# Substitutions in a minibinder against a Monoglobus peptidoglycan binding-like domain

The target was a peptidoglycan binding-like domain-containing protein from Monoglobus, possibly represented here by a single domain. Its site comprised a helical face and a neighbouring loop, which a 73-residue minibinder approached with two helices.

Target sequence: MWSINDDMRNIFELQVMLRELNRTLGIRLINPDGIFDHETTEAVTQVQKIAGIEPPNGEVDLLTWNEIVSLFRG

Starting binder: SDPLMDMLLALQQDIYEEMNATESPDDLKSLESLFAQIHDLIAAHKKDPNVNRDGIRSKHQTLRSKVNVVAAQ

Modelled complex:
Amino acid sequence: MWSINDDMRNIFELQVMLRELNRTLGIRLINPDGIFDHETTEAVTQVQKIAGIEPPNGEVDLLTWNEIVSLFRG
Amino acid sequence: SDPLMDMLLALQQDIYEEMNATESPDDLKSLESLFAQIHDLIAAHKKDPNVNRDGIRSKHQTLRSKVNVVAAQ
Repeated sequence: MWSINDDMRNIFELQVMLRELNRTLGIRLINPDGIFDHETTEAVTQVQKIAGIEPPNGEVDLLTWNEIVSLFRG
Repeated sequence: SDPLMDMLLALQQDIYEEMNATESPDDLKSLESLFAQIHDLIAAHKKDPNVNRDGIRSKHQTLRSKVNVVAAQ
């Protein structure tokens, strides 16, 4: 899944969605760069907490990915 | 704020948008290669922000020109 995937395009797409969720959910603002770093981890953790996903560990498994897509689409 | 990083990120976003807009498989392949190249440049600059800034700026110019060629096709 994403936390073990170094595919820069998939990471960039995740970050584009997370940037929109700053505007709609107030999670931390990130700047997409295709690098899965601390800022991206924190943003994912915030979504997990909002969605009730346990553990909110900032790793993008299938459940976390699906929730981010669902929230992005709105 | 780092204006060089801003330029690199803007190019990466432009390439991403062009990849989503194109219907040409050949252009998509070219853009995927350019996306990987700008990504590597961003990663290198992020690791050592004060190293080789002129070289990074020059590579950005080259990559921007290549993107413009693909986008004009």

All structures and binding outcomes described here are predictions, with no measured affinities behind them. Target residues are identified as such, and all others belong to the binder.

The target's helical face presented nonpolar Met8 and Phe12 beside charged Arg9 and Glu13, while its loop carried Asp33, Gly34, Ile35 and Asp37. Initially, binder helix 1 lay against target Phe12 and Asp33, and helix 2 ran from target Arg9 and Met8 to the loop. Each round was compared with the parent sequence, the best design up to that point.

## Round 1: Tyr16Trp + Phe35Tyr

This pair was predicted to be strongly harmful, leaving no reliable binding arrangement. Tyr16 on helix 1 had rested against target Phe12 and Glu13, and Phe35 on helix 2 against target Met8, Arg9 and Phe12. A larger ring or an added hydroxyl may have crowded this shared surface.

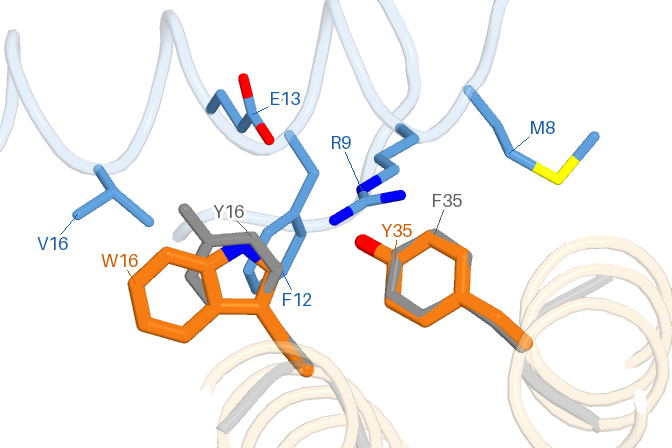
Tyr16Trp + Phe35Tyr overlaid on the earlier pose near target Met8 and Phe12, with old side chains gray, new ones orange and target residues blue. Here and below, any dashes link polar atoms that lie close in one sampled model; the text follows the consensus of the predictions, so the two can differ.

## Round 2: Gln13Met + Ala43Lys

These substitutions were predicted to improve binding and entered the parent sequence. Met13 on helix 1 kept glutamine's contact with target Phe12 and added target Pro32, plausibly because a flexible, nonpolar chain suited both rings. On helix 2, Lys43 lay against target Ile35, which alanine had only grazed. Either could have supplied the gain.

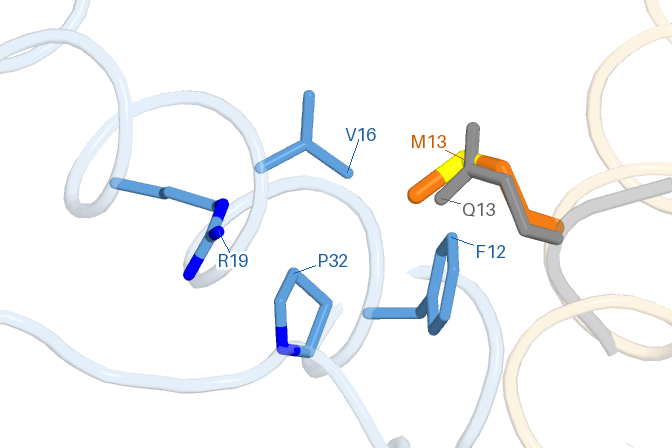
Gln13Met with target Phe12, Val16 and Pro32.

## Round 3: Gln12Tyr + Met13Tyr + Tyr16Lys + Asn20Tyr

The combination was predicted to impair binding severely, and no dependable complex emerged. Gln12 had touched target Phe12 and hydrogen-bonded to the backbone of target Asp33, a geometry tyrosine was unlikely to reproduce. Two more helix 1 contacts with target Phe12 changed simultaneously, whereas Asn20 had been peripheral.

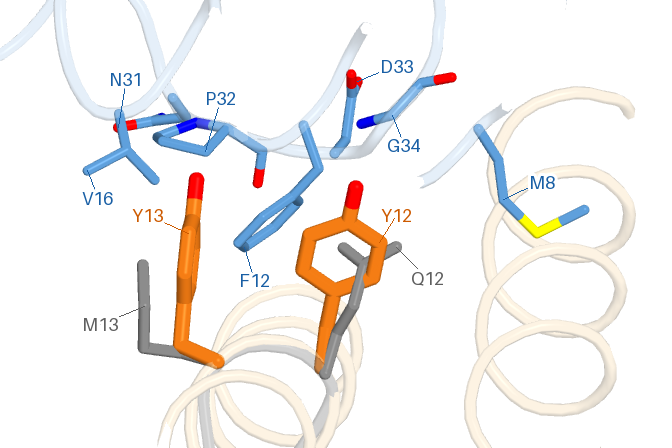
Gln12Tyr + Met13Tyr superposed on the earlier pose, with target Phe12, Pro32 and Asp33.

## Round 4: Leu28Phe + Phe35Trp + His39Tyr + Lys43Glu

A large deleterious effect was predicted for these helix 2 changes, with the binder's placement uncertain. In the parent sequence, His39 touched target Met8 and hydrogen-bonded to the backbone of target Gly34. Three enlarged side chains and a new negative charge near the acidic loop offered several possible causes.

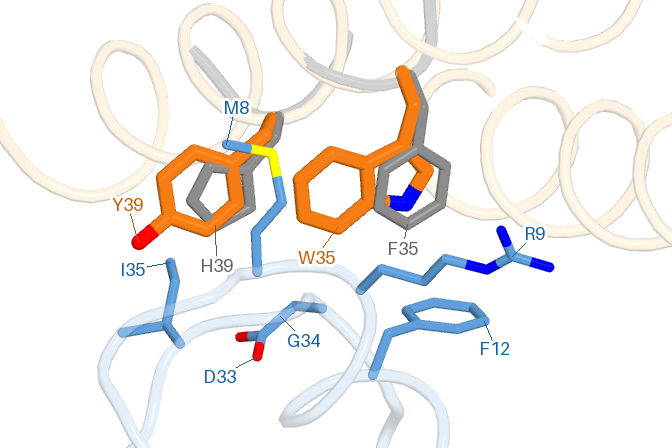
His39Tyr + Phe35Trp placed on the earlier pose, with target Met8, Phe12 and Gly34.

## Round 5: Gln12Glu + Glu32Asp

Although chemically modest, the pair was predicted to be very harmful and yielded no credible complex. Glutamate lacked the amide hydrogen that Gln12 probably donated to the backbone of target Asp33, and it brought like charges together. On helix 2, the shorter aspartate may have fallen short of Glu32's salt bridge with target Arg9.

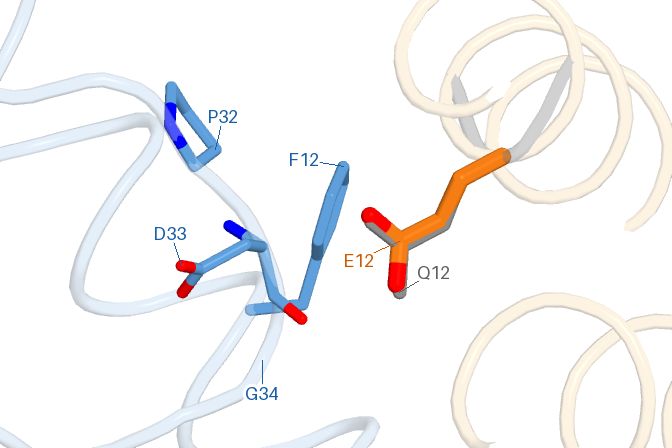
Gln12Glu overlaid on the earlier pose, with target Phe12 and Asp33.

## Round 6: Met13Leu + Met19Glu

These helix 1 substitutions were predicted to impair binding. Leu13 retained target Phe12 but lost target Pro32. Glu19 replaced methionine's packing against target Arg9 with a salt bridge, while Glu32 exchanged its own bridge to that arginine for packing and a backbone hydrogen bond. Gln12 also lost its hydrogen bond, so the new ion pair apparently failed to offset the losses.

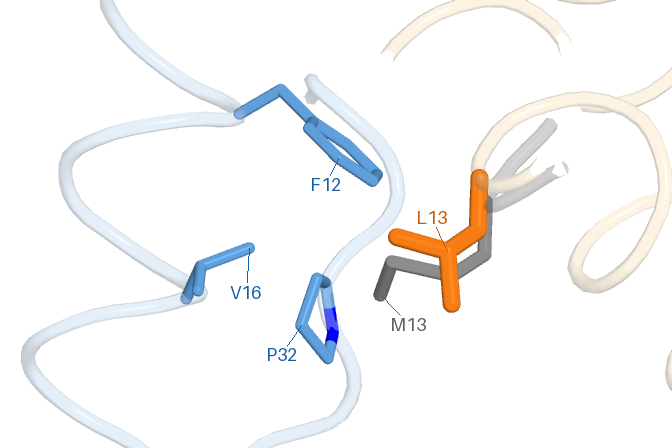
Met13Leu with target Phe12, Val16 and Pro32.

## Round 7: Tyr16Phe + Met19Leu + Phe35Lys + Lys46Met

This set was predicted to be highly deleterious, and the binding geometry was unresolved. Lys35 replaced a central aromatic ring with a positive charge near target Arg9. Met46, on helix 2, could not maintain lysine's salt bridges with target Asp33 and Asp37. Both seemed likelier causes than the milder changes at 16 and 19.

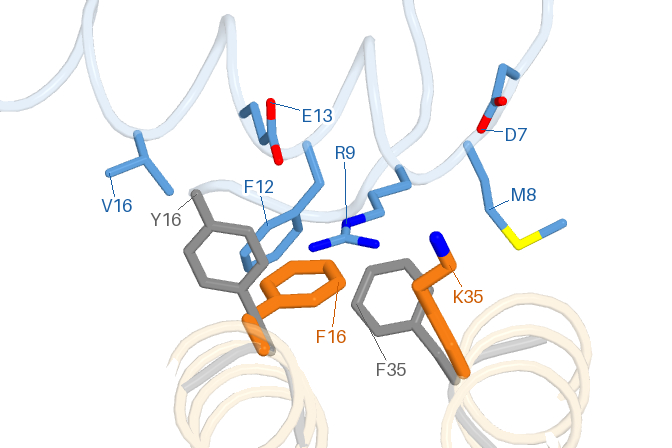
Tyr16Phe + Phe35Lys superposed on the earlier pose, with target Arg9, Phe12 and Glu13.

## Round 8: Leu9Lys + Gln12Lys + Ala36Trp + Ile42His

The prediction was strongly harmful, with no trustworthy arrangement of the chains. Leu9 and Gln12 had both contacted target Asp33, and Ile42 had skimmed it. Lysines might have complemented its charge, but the Gln12 amide was gone, and tryptophan may not have fitted where Ala36 on helix 2 met target Met8.

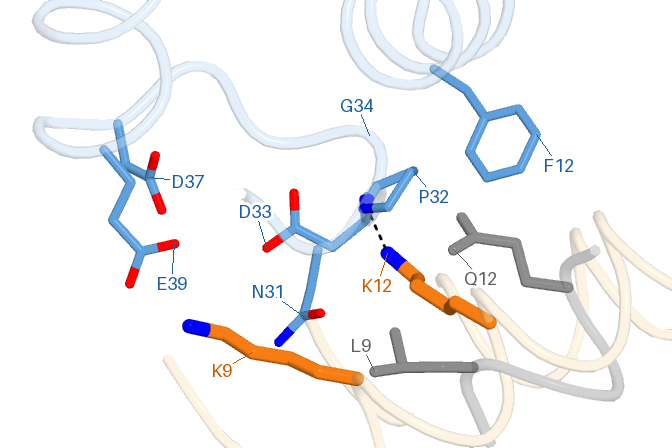
Gln12Lys + Leu9Lys with target Phe12, Asn31 and Asp33.

## Round 9: Leu9His + Leu28Ser + Phe35Met + Ala36Leu

Together these were predicted to impair binding greatly, leaving the complex ill-defined. Met35 and Leu36 preserved nonpolar character where their predecessors had met target Met8, suggesting that shape mattered too. The polar replacements at 9 and 28 could also have contributed.

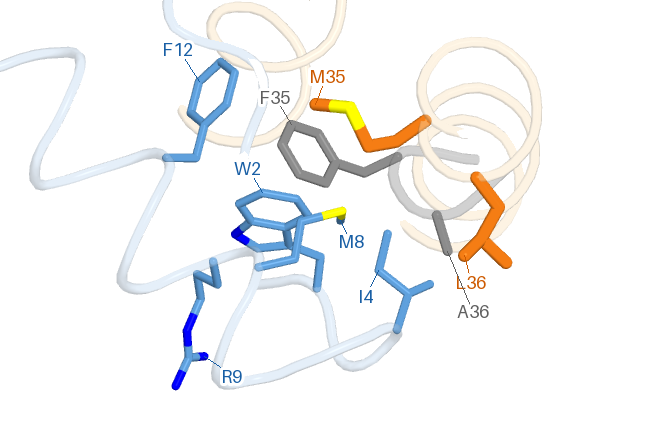
Phe35Met + Ala36Leu with target Met8, Arg9 and Phe12.

## Round 10: Asn20Glu + Leu28Ile + His39Lys + Lys46Leu

The variant was predicted to be markedly deleterious and could not be placed reliably. Asn20 and Leu28 had only brushed target Arg9. More probably, the cost lay in removing the His39 ring beside target Met8 and Gly34, or the Lys46 charge facing both target aspartates.

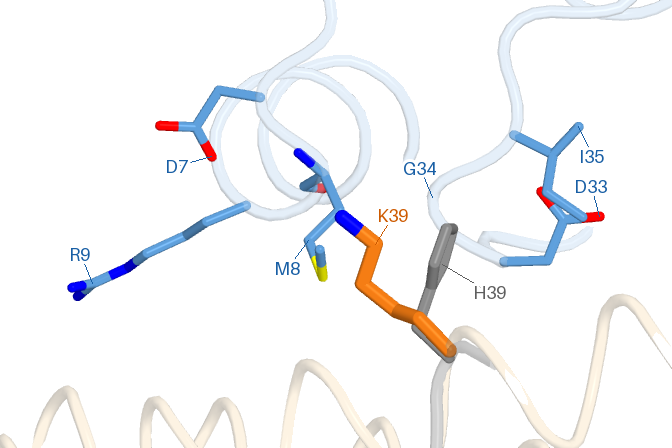
His39Lys overlaid on the earlier pose, with target Met8, Gly34 and Ile35.

## Round 11: Gln12Arg + Ala36Leu + Ile42Val + Lys43Asp

These changes were predicted to be very harmful, giving no convincing complex. Arginine could donate hydrogen bonds but was perhaps too long for Gln12's place. Leu36 added bulk at target Met8, and Asp43 substituted a short, acidic group for the chain covering target Ile35.

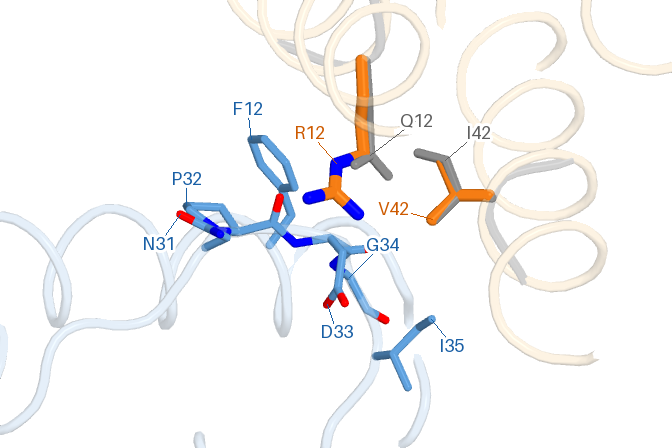
Gln12Arg + Ile42Val placed on the earlier pose, with target Phe12, Asp33 and Ile35.

## Round 12: Leu9Arg + Tyr16Phe + Leu28Glu + His39Tyr

This combination was predicted to be beneficial and became the parent sequence. Binder Arg9 lay against target Asn31, whereas leucine had met target Asp33. Phe16 kept the contacts with target Phe12 and Glu13 without a hydroxyl. Glu28 turned a marginal contact into a salt bridge with target Arg9, joining Glu32. Tyr39 gave up histidine's hydrogen bond but spanned target Met8, Gly34 and Ile35.

Added charge pairing and broader packing were plausible explanations, although no substitution was isolated. Tyr16Phe and His39Tyr had appeared in rounds 7 and 4, so those losses probably depended on the accompanying changes.

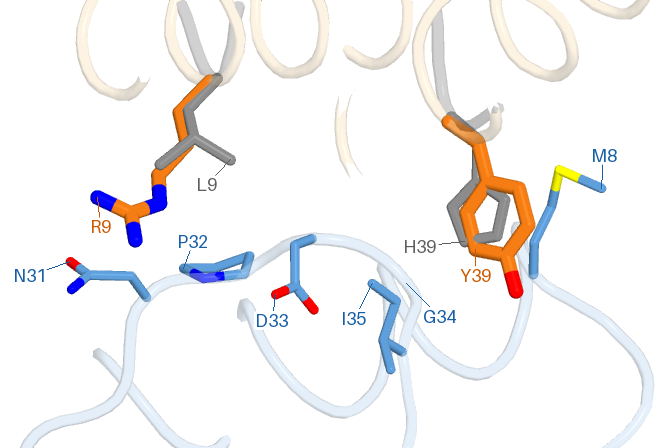
His39Tyr + Leu9Arg with target Met8, Asn31, Gly34 and Ile35.

## Round 13: Met13Phe + Phe35Val

The pair was predicted to impair binding sharply, with no well-supported geometry. Met13 by now touched target Phe12, Val16 and Pro32, a surface that a rigid ring may have followed poorly. Valine was probably too small to cover Phe35's patch.

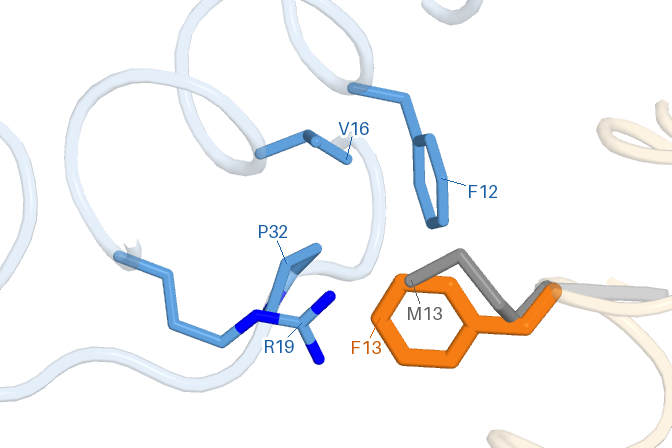
Met13Phe superposed on the earlier pose, with target Phe12, Val16 and Pro32.

## Round 14: Gln12Tyr + Met13Lys + Ala36Tyr + Tyr39Ser

A strongly harmful effect was predicted, and the interface was indeterminate. Besides removing the Gln12 amide, the set put a charge into Met13's nonpolar surroundings. It also swapped small for large at 36 and large for small at 39, both beside target Met8.

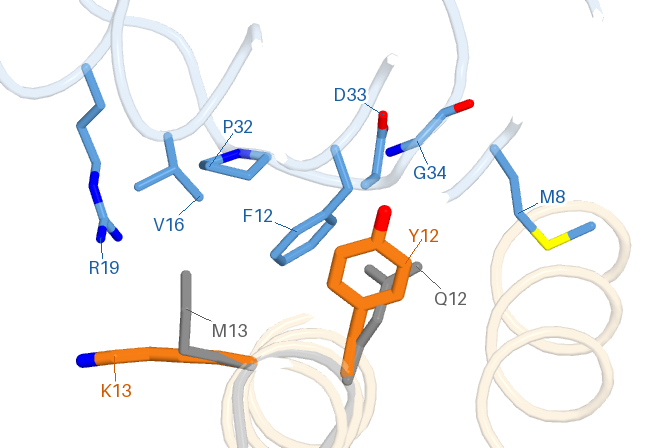
Gln12Tyr + Met13Lys overlaid on the earlier pose, with target Phe12, Pro32 and Asp33.

## Round 15: Gln12Gly + Met13Gln + Glu32Leu + Tyr39Lys

These substitutions were predicted to be severely deleterious, producing no dependable model of the complex. Glycine removed the side chain bonded to target Asp33 and may have destabilized helix 1. Leu32 could not ion-pair with target Arg9, while Gln13 and Lys39 put polar groups at packing positions.

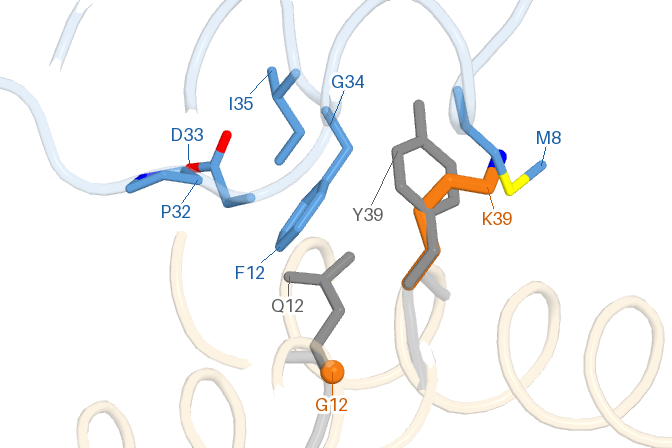
Tyr39Lys + Gln12Gly placed on the earlier pose, with target Met8, Phe12 and Asp33.

## Round 16: Arg9Leu + Tyr39Arg + Lys43Arg + Lys46Arg

Binding was predicted to be greatly impaired, with the binder's position in doubt. Leu9 reverted the residue that had met target Asn31, and three arginines were introduced along the face opposite the acidic loop. Charge alone apparently did not suffice, perhaps because Tyr39's packing was lost or the bulky cations crowded each other.

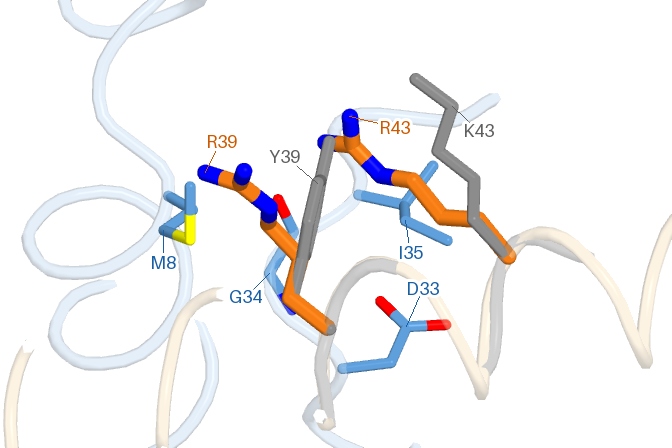
Tyr39Arg + Lys43Arg superposed on the earlier pose, with target Met8, Asp33 and Ile35.

## Round 17: Tyr39Phe + Lys43Ile

This pair was predicted to be harmful. Phe39 still touched target Met8, Gly34 and Ile35, and Ile43 still met target Ile35, so their contacts did not explain the decline. Elsewhere, the parent sequence's hydrogen bond from Asn20 to target Arg9 disappeared, as did Ala36's contact with target Met8, suggesting a small shift.

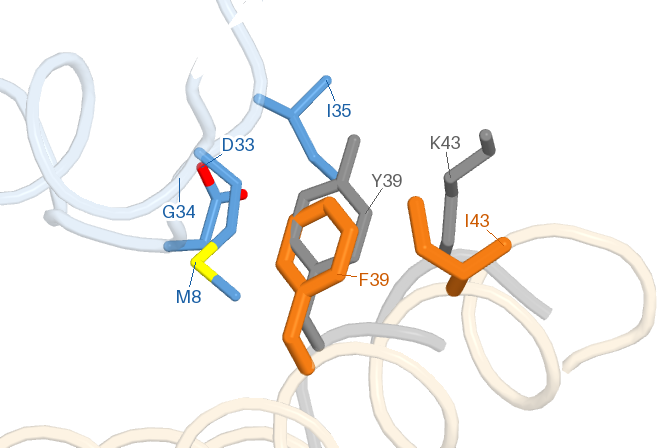
Tyr39Phe + Lys43Ile with target Met8, Gly34 and Ile35.

## Round 18: Phe35Leu + Tyr39Phe

The two changes were predicted to be highly deleterious, and no reliable complex remained. Because Phe39 had been compatible with a defined interface in round 17, suspicion fell mainly on Leu35, which lacked the flat ring that had covered target Met8, Arg9 and Phe12.

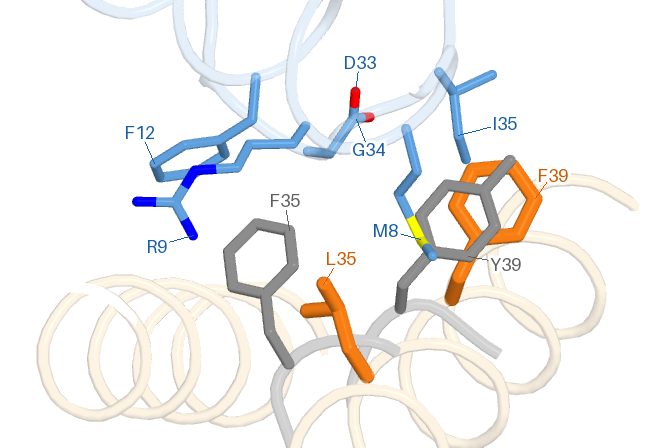
Tyr39Phe + Phe35Leu overlaid on the earlier pose, with target Met8, Arg9 and Phe12.

## The resulting design

The best design came from round 12 and carried Leu9Arg + Gln13Met + Tyr16Phe + Leu28Glu + His39Tyr + Ala43Lys. It was predicted to bind far better than the starting design, with a confidently modelled interface.

Final binder: SDPLMDMLRALQMDIFEEMNATESPDDEKSLESLFAQIYDLIKAHKKDPNVNRDGIRSKHQTLRSKVNVVAAQ

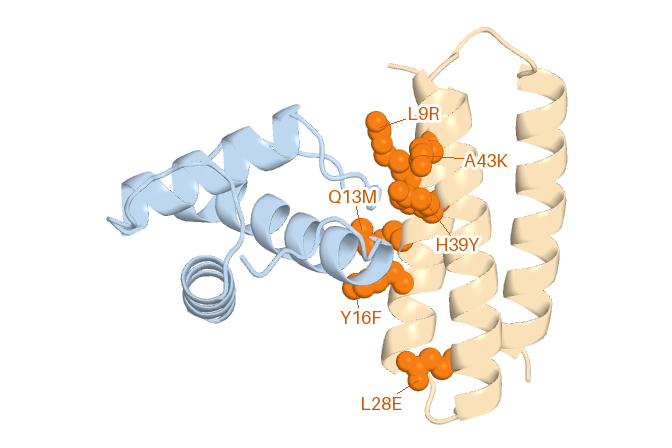
The final complex, with the target pale blue, the binder pale orange and side chains differing from the start as orange spheres.

## What the target wanted

Substitutions were always combined, so preferences at single positions remained inferences. The predictions favored a nonpolar core around target Met8 and Phe12: phenylalanine at 35, an aromatic ring at 16, flexible methionine at 13, small alanine at 36 and tyrosine at 39. Beside it, Gln12 supplied a neutral amide to the backbone of target Asp33. Every variant that replaced Gln12, Phe35 or Ala36 lost a reliable complex.

Around this core, the predictions favored complementary charge. Glu28 and Glu32 paired with target Arg9, supported by Met19 and Asn20. At the loop, Lys46 bridged target Asp33 and Asp37, Lys43 covered target Ile35, and binder Arg9 met target Asn31. The modelled outcomes argued against bulk at 36, rings at 13, nonaromatic residues at 39, acidic residues at 12 or 43, and removal of the charges at 32 and 46.